How does a binder grip a stretch of β-structure where backbone groups need hydrogen bonds, nonpolar side chains need cover, and charges of both signs lie close by? That was the problem posed by this site on an OmpA family protein from Cupriavidus, and the starting point was a nanobody of 116 residues. Every structure and every change in binding described here was predicted, not measured.

The target sequence: MACKPGEQFNARFSTEADQLAGAEAGRLGAWVAELQRSYPKRDLFILVSYVKERGASEAIAERRADWIKDFLVSMGEEPKTIVYGGATVRLNPTGRDYSGATDSSVAIEFGPGCPNRCCGALRE

The starting nanobody: QLQLVESGGGLVQAGGSMRLSCAASGSVSNYVMGWHRQAPGKQRELVAAIIGDYTNYDDSVKGRFTISRDNTKNTVYLQMNSLKVEDTAVYYCARENIFRGGPEYWGQGTQVTVSS

Predicted structure:
Amino acid sequence: MACKPGEQFNARFSTEADQLAGAEAGRLGAWVAELQRSYPKRDLFILVSYVKERGASEAIAERRADWIKDFLVSMGEEPKTIVYGGATVRLNPTGRDYSGATDSSVAIEFGPGCPNRCCGALRE
Amino acid sequence: QLQLVESGGGLVQAGGSMRLSCAASGSVSNYVMGWHRQAPGKQRELVAAIIGDYTNYDDSVKGRFTISRDNTKNTVYLQMNSLKVEDTAVYYCARENIFRGGPEYWGQGTQVTVSS
């Protein structure tokens, strides 16, 4: 079974914020509504926080991901489908390049087959 | 903050079965959880991971090991069947970062020894 390409969204937080500004929250809400129209079954969202450098800002990265999780739940998504994949830097993002991301973004990867072979490697 | 405590290890004959448990001090349901092992003189290696309802296994254990979890008990399991001497190692439970070279949180480990 070939994995299926997913949908991606980059939620851009202000540098020191752990909540989205209203306009960006609106953008996220519109994207989620489109997913809900397009995919009647939605079984996995992987959240990836970007940080500027390793070791720094990881507490805020997790809080940002928690905010996104709570937002998705408020839109009707099942909590069990939402998984935090961790924080990473955007240095040389081959393979998992979430276009449009900043160093204060949470990337949301939606795919019915994630985390299968197309969702990036677990570091092994 | 998160504490992970493994149990269930011990001595078992080759061909036997054993189940490891990993009790977490907090929720495991929204995180990537995994089992790693370290044999004497070897580097720690990922054995199995669970992400939502999906699982992934190292080729050396596929078909013999099963990772699962009970979110109501904040517990992750590793069922090990058809054990081989090569499976002898300290087994560690972990909360994974899928982009890093190591987990964010580790347990202290539990010894599994498979005798011929």

Numbering runs sequentially along each chain, without an antibody scheme. Each mutant was made from the best design so far, which we will call the parent sequence.

## Mutant 1: position 98

The binder mutation I98→N, in CDR3, gave a poorer predicted binder. The isoleucine had lain against target G85 and L122, with a main-chain hydrogen bond to G85. The mutant could not be placed reliably, so we can only infer that a polar amide was a poor substitute for that nonpolar cover.

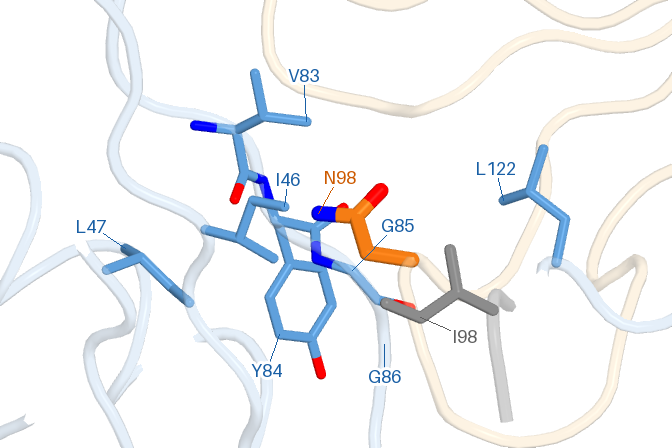
I98→N is overlaid on the parent's pose, with the old side chain gray, the new one orange, and target residues including I46, G85 and L122 blue. In every panel, a dashed line is a polar contact in that particular model; only those that persist from model to model count as bonds in the text.

## Mutant 2: positions 51, 54 and 98

With I51→F and Y54→E in CDR2 and I98→Y in CDR3, predicted affinity decreased sharply. Binder I51 had rested on target V83, while Y54 had hydrogen-bonded to target D43 and touched L44 and P115. No dependable pose emerged. Glutamate may have repelled D43, or the new rings may have crowded the strands, but these effects could not be separated.

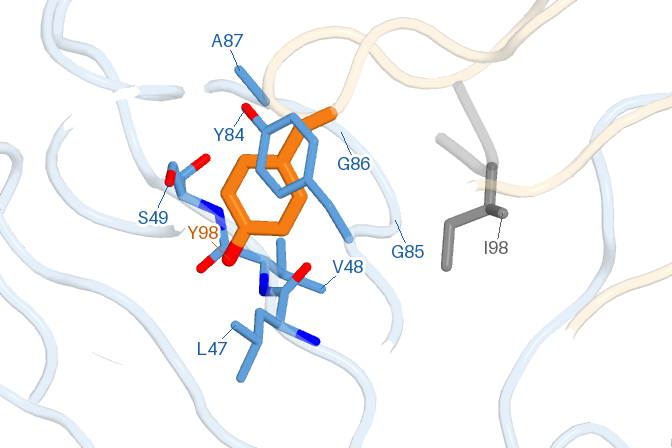
I98→Y is superimposed on the parent's pose near target V48, Y84 and G85.

## Mutant 3: positions 97 and 100

The CDR3 pair N97→Y and R100→M scored far below the parent sequence. Both original residues had hydrogen-bonded to the backbone of target A87, and R100 had formed a salt bridge with target E58. The new arrangement was uncertain, but methionine cannot make that bridge, and tyrosine may have been too large for the asparagine's place.

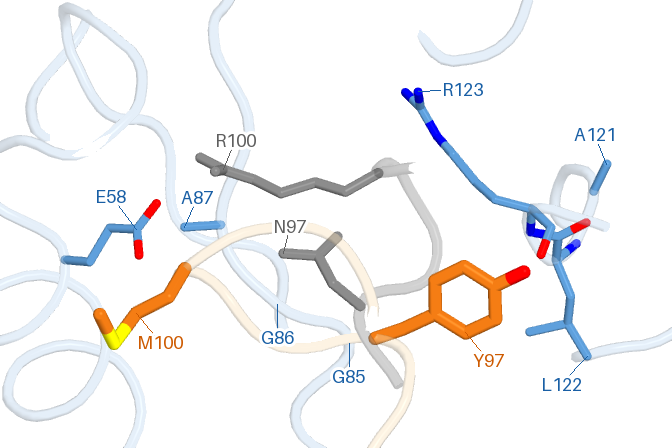
N97→Y and R100→M are laid onto the parent's pose beside target E58, G86 and A87.

## Mutant 4: position 51

On its own, I51→G in CDR2 ranked worse. Glycine removed the side chain that had met target V83, and the model settled on no clear placement. Lost nonpolar contact and a more flexible backbone were both plausible causes.

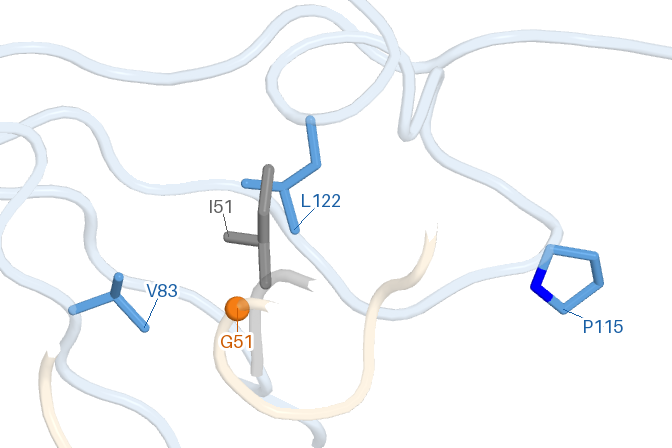
I51→G is shown with target V83, P115 and L122.

## Mutant 5: positions 30 and 51

Combining N30→K in CDR1 with I51→R in CDR2 was expected to reduce affinity greatly. Binder N30 had leaned on target K69 and hydrogen-bonded to the backbone of P79, I82 and Y84. The mutant's contacts were unresolved; perhaps lysine was repelled by K69, or arginine was ill-suited to the nonpolar V83.

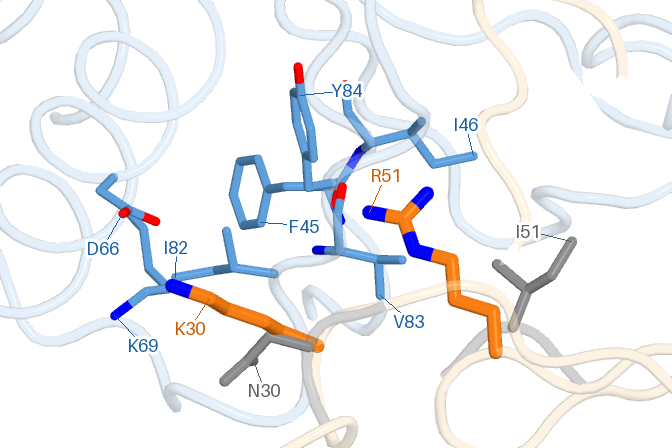
N30→K and I51→R are overlaid on the parent's pose near target K69, I82 and V83.

## Mutant 6: positions 32, 56 and 99

One mutation in each CDR, V32→M, N56→Y and F99→Y, produced a poorer predicted binder. Binder V32 had only grazed target V83, Y84 and G85, N56 had made no lasting contact, and F99 had covered target V48 and T88. All the replacements were larger, so crowding was possible, but there was no trustworthy pose to show it.

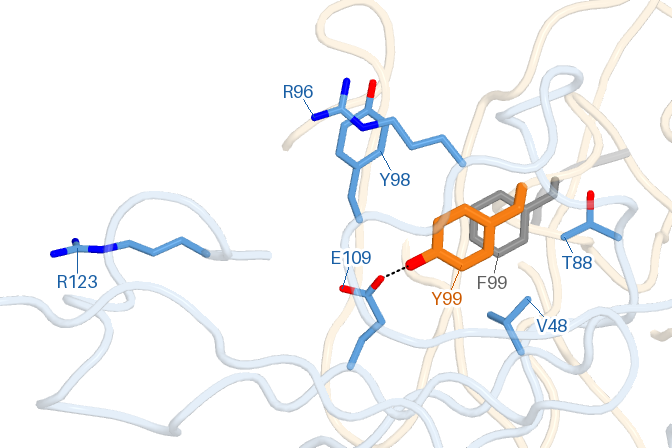
F99→Y appears with target residues including V48 and T88.

## Mutant 7: position 97

The CDR3 mutation N97→D ranked far worse. Asparagine had sat against target G86 and hydrogen-bonded to the backbone of A87. Aspartate has nearly the same shape, but its side chain is negative and cannot donate a hydrogen bond. Although its position remained uncertain, the result suggested that the neutral amide mattered.

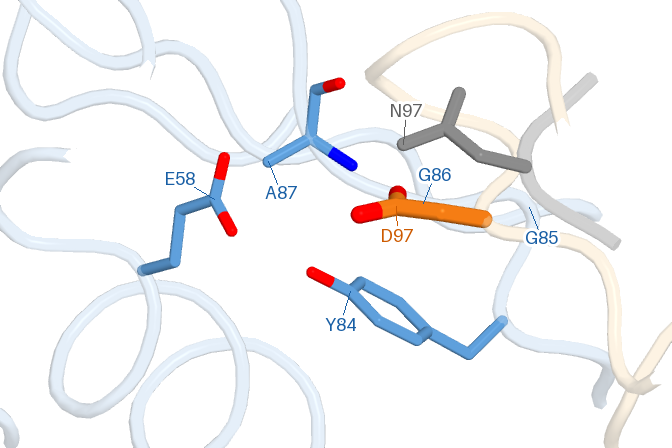
N97→D is superimposed on the parent's pose near target E58, G86 and A87.

## Mutant 8: positions 54 and 99

With Y54→R in CDR2 and F99→P in CDR3, predicted affinity increased, and this became the parent sequence. Where tyrosine had hydrogen-bonded to target D43, arginine formed a salt bridge, kept the contact with L44, and hydrogen-bonded to the backbone of G111 and P112. Proline still covered target V48 and T88.

Elsewhere, binder D53 met target K80 and binder I98 met target I46, while binder N30 left target K69 and binder R95 lost its salt bridge to target E62. A long cation suits a carboxylate surrounded by backbone carbonyls, but neither mutation was tested alone.

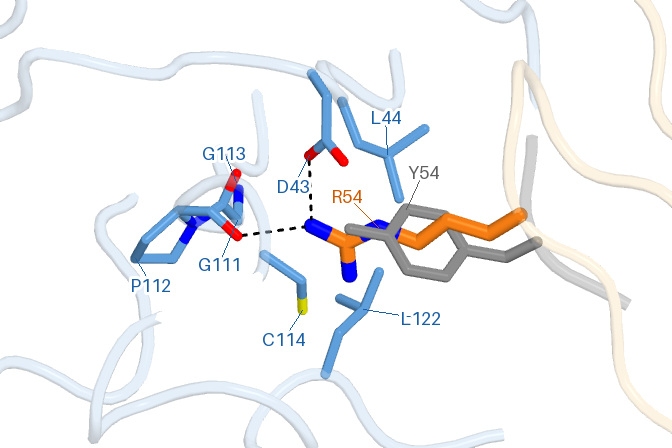
Y54→R is shown with target D43, L44, G111 and P112.

## Mutant 9: positions 30, 101 and 102

The mutant carrying N30→S in CDR1 with G101→R and G102→E in CDR3 scored above the parent sequence and replaced it. Serine gave up the hydrogen bonds to target P79 and I82, made one to K69, and kept the main-chain pairing with Y84. Binder E102 formed a salt bridge with target R54, whereas R101 found no steady partner.

Binder R100 also settled against target R54, and the binder's own R54 lost its bond to target P112. The new charge pair may have helped, though the gain belonged to the whole set.

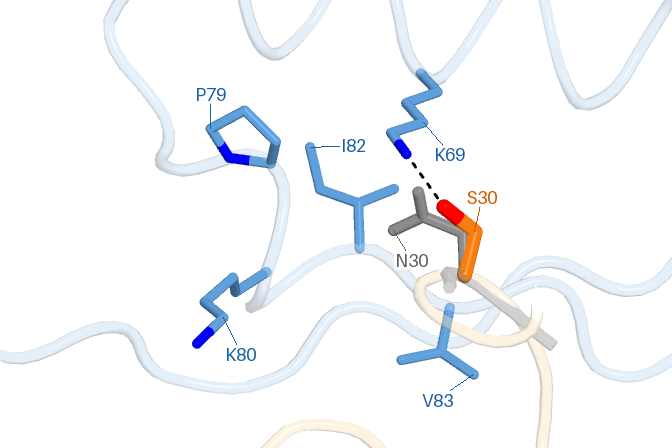
N30→S is drawn with target K69, P79 and I82.

## Mutant 10: position 31

In CDR1, Y31→V made a far poorer predicted binder. Tyrosine had hydrogen-bonded to target E62 and lain against both E62 and Y84; valine merely brushed Y84. The binder shifted, and its R100 no longer rested on target R54. Valine apparently lacked both the reach and the polar group needed here.

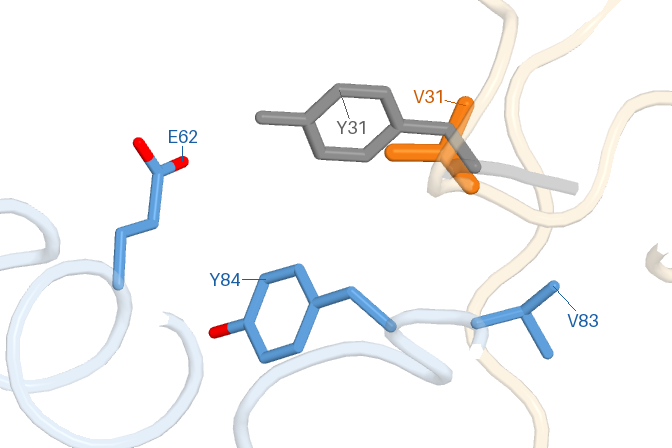
Y31→V appears beside target E62, V83 and Y84.

## Mutant 11: positions 95, 98 and 102

Together, the CDR3 mutations R95→N, I98→L and E102→R were expected to reduce affinity. Position 95 lost only a marginal contact with target E62, and leucine preserved isoleucine's contacts with target I46 and G85. At 102, however, the salt bridge to target R54 became a close approach of positive charges. Binder R100 also lost its packing there, while I51 gained contact with target I46. The charge reversal was the likeliest cause, although it was not isolated.

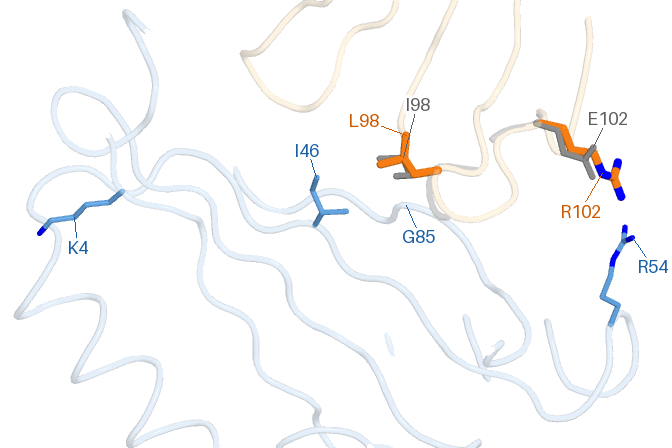
I98→L and E102→R are shown with target I46, R54 and G85.

## Mutant 12: positions 96 and 100

Pairing E96→H with R100→K in CDR3 gave a mutant that ranked far worse. Binder E96 had scarcely reached target G85, and R100 had lain against target R54 despite their like charges. No reliable complex was obtained, and those earlier contacts did not explain so large a loss.

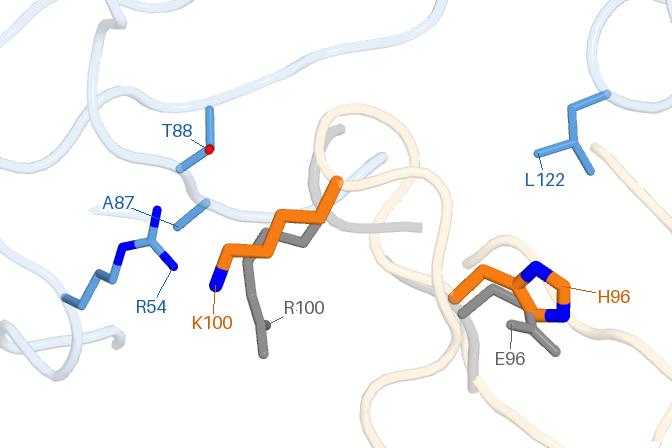
E96→H and R100→K are drawn with target R54, A87 and T88.

## Mutant 13: positions 31, 51 and 98

With Y31→F, I51→L and I98→L, one in each CDR, predicted affinity decreased steeply. Phenylalanine lacks the hydroxyl that could bond to target E62, and the leucines changed the branching of side chains that had met target L44, I46 and G85. The pose was unresolved. Since L98 had kept its contacts in mutant 11, suspicion fell more on the other two mutations.

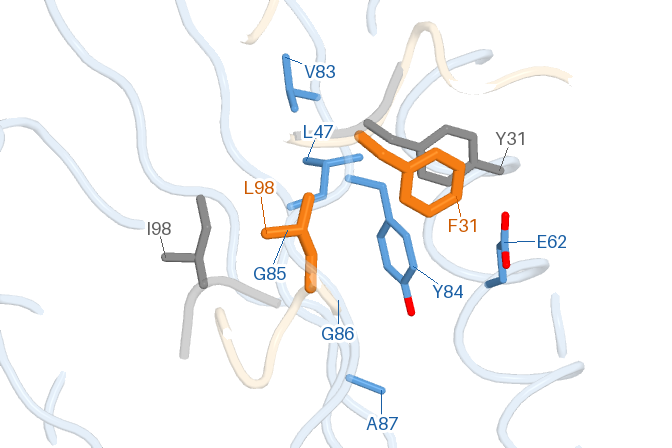
Y31→F and I98→L are laid onto the parent's pose near target E62, Y84 and G85.

## Mutant 14: positions 31 and 52

The combination of Y31→H in CDR1 and G52→V in CDR2 scored below the parent sequence. Histidine kept the hydrogen bond to target E62 and the contact with Y84, though it no longer packed against E62. Valine rested on target K80, which glycine had only skimmed, and binder I51 reached target I46. These contacts offered no clear reason for the decline.

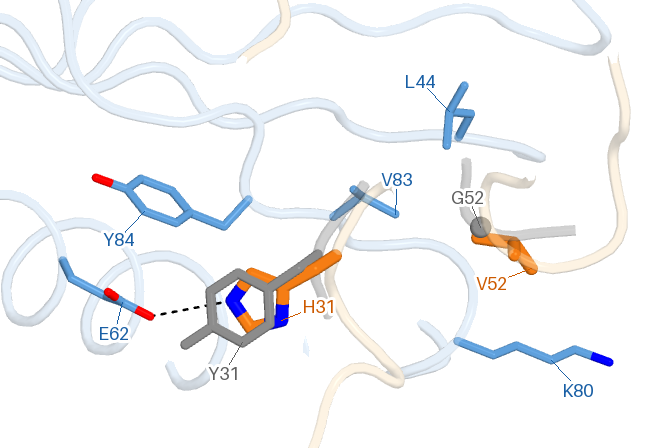
Y31→H and G52→V appear with target E62, K80 and Y84.

## Mutant 15: positions 30, 97 and 104

Introducing S30→L in CDR1 with N97→G and E104→T in CDR3 yielded a much poorer predicted binder. Binder S30 had hydrogen-bonded to target K69, and N97 to the backbone of target A87, while E104 had been peripheral. The mutant had no convincing placement, but losing those hydrogen-bonding side chains was a reasonable explanation.

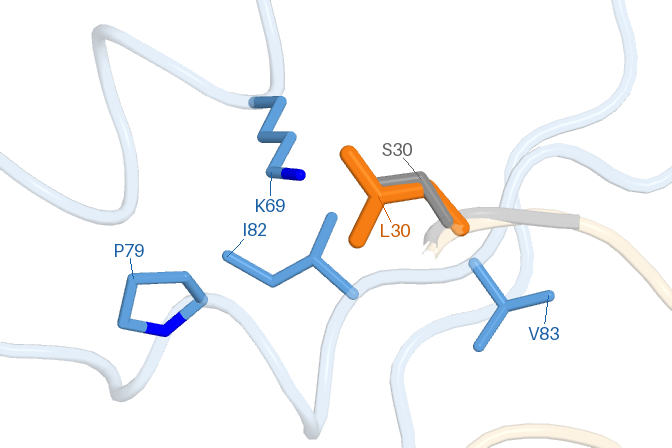
S30→L is overlaid on the parent's pose beside target K69, P79 and I82.

## Mutant 16: position 32

The CDR1 mutation V32→A was expected to enhance affinity, and it was carried forward. Alanine, like valine, made only glancing contact with target V83 and Y84. Binder R54 regained its hydrogen bond to the backbone of target P112, while binder Y31 stopped packing against target E62. The benefit was probably indirect, with a smaller residue letting neighbouring loops settle differently.

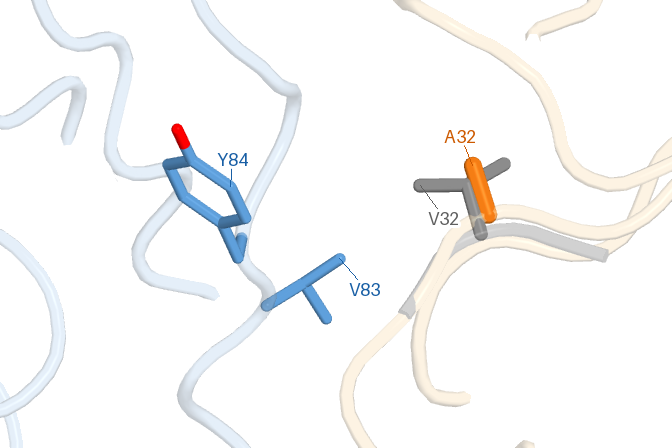
V32→A is shown beside target V83 and Y84.

## Mutant 17: positions 30, 32 and 99

The mutant with S30→L and A32→V in CDR1 and P99→Y in CDR3 ranked far worse. It removed the serine that had bonded to target K69, undid the preceding gain, and put a large ring where proline had met target V48 and T88. Its binding mode was unclear. Both L30 and Y99 had appeared in earlier losing combinations, but neither was tested alone.

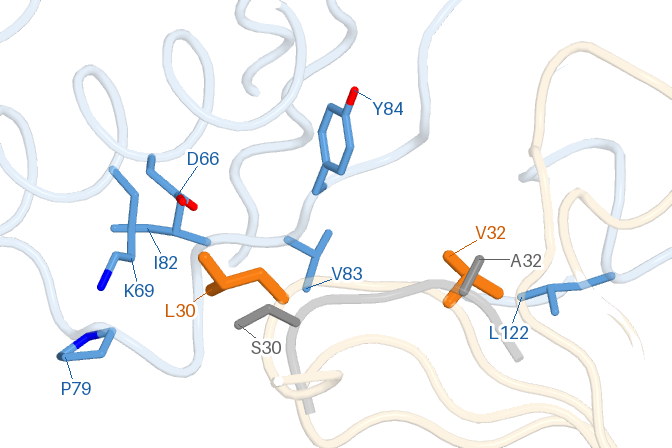
S30→L and A32→V are drawn with target K69, V83 and Y84.

## The resulting design

The best design was mutant 16, which carried N30→S, V32→A, Y54→R, F99→P, G101→R and G102→E. It ranked far better than the starting nanobody, and its interface was predicted with confidence.

Its sequence: QLQLVESGGGLVQAGGSMRLSCAASGSVSSYAMGWHRQAPGKQRELVAAIIGDRTNYDDSVKGRFTISRDNTKNTVYLQMNSLKVEDTAVYYCARENIPRREPEYWGQGTQVTVSS

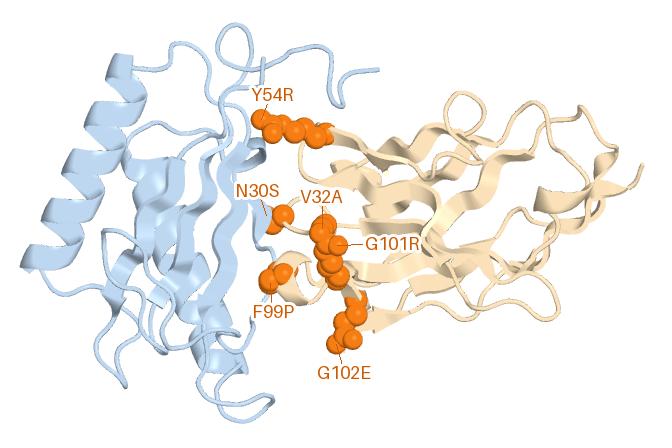
The whole final complex shows the target in pale blue and the binder in pale orange, with side chains that differ from the start as orange spheres.

So what did the predictions favor against this target? At the centre, they favored main-chain pairing from binder S30 and I98 to target Y84 and G85, with nonpolar cover alongside: binder I51 on target L44, I46 and V83, binder I98 on target I46, and binder P99 on target V48 and T88. Around that centre, they favored a tyrosine at 31 reaching target E62, a neutral amide at 97 for the backbone of target A87, and a small residue at 32. Within combinations, they also favored serine at 30 for target K69, arginine at 54 for target D43 and the nearby loop backbone, and glutamate at 102 for target R54.

The single mutations argued against valine at 31, glycine at 51, aspartate at 97 and asparagine at 98. More tentatively, the combinations argued against bulk at 30, a negative charge at 54, a positive one at 102, and replacing R100. Like charges were not always prohibitive, since binder R100 remained near target R54 and binder R54 lay near target R117. Overall, the predictions favored keeping the central hydrogen bonds and nonpolar cover intact while adding complementary charges around them.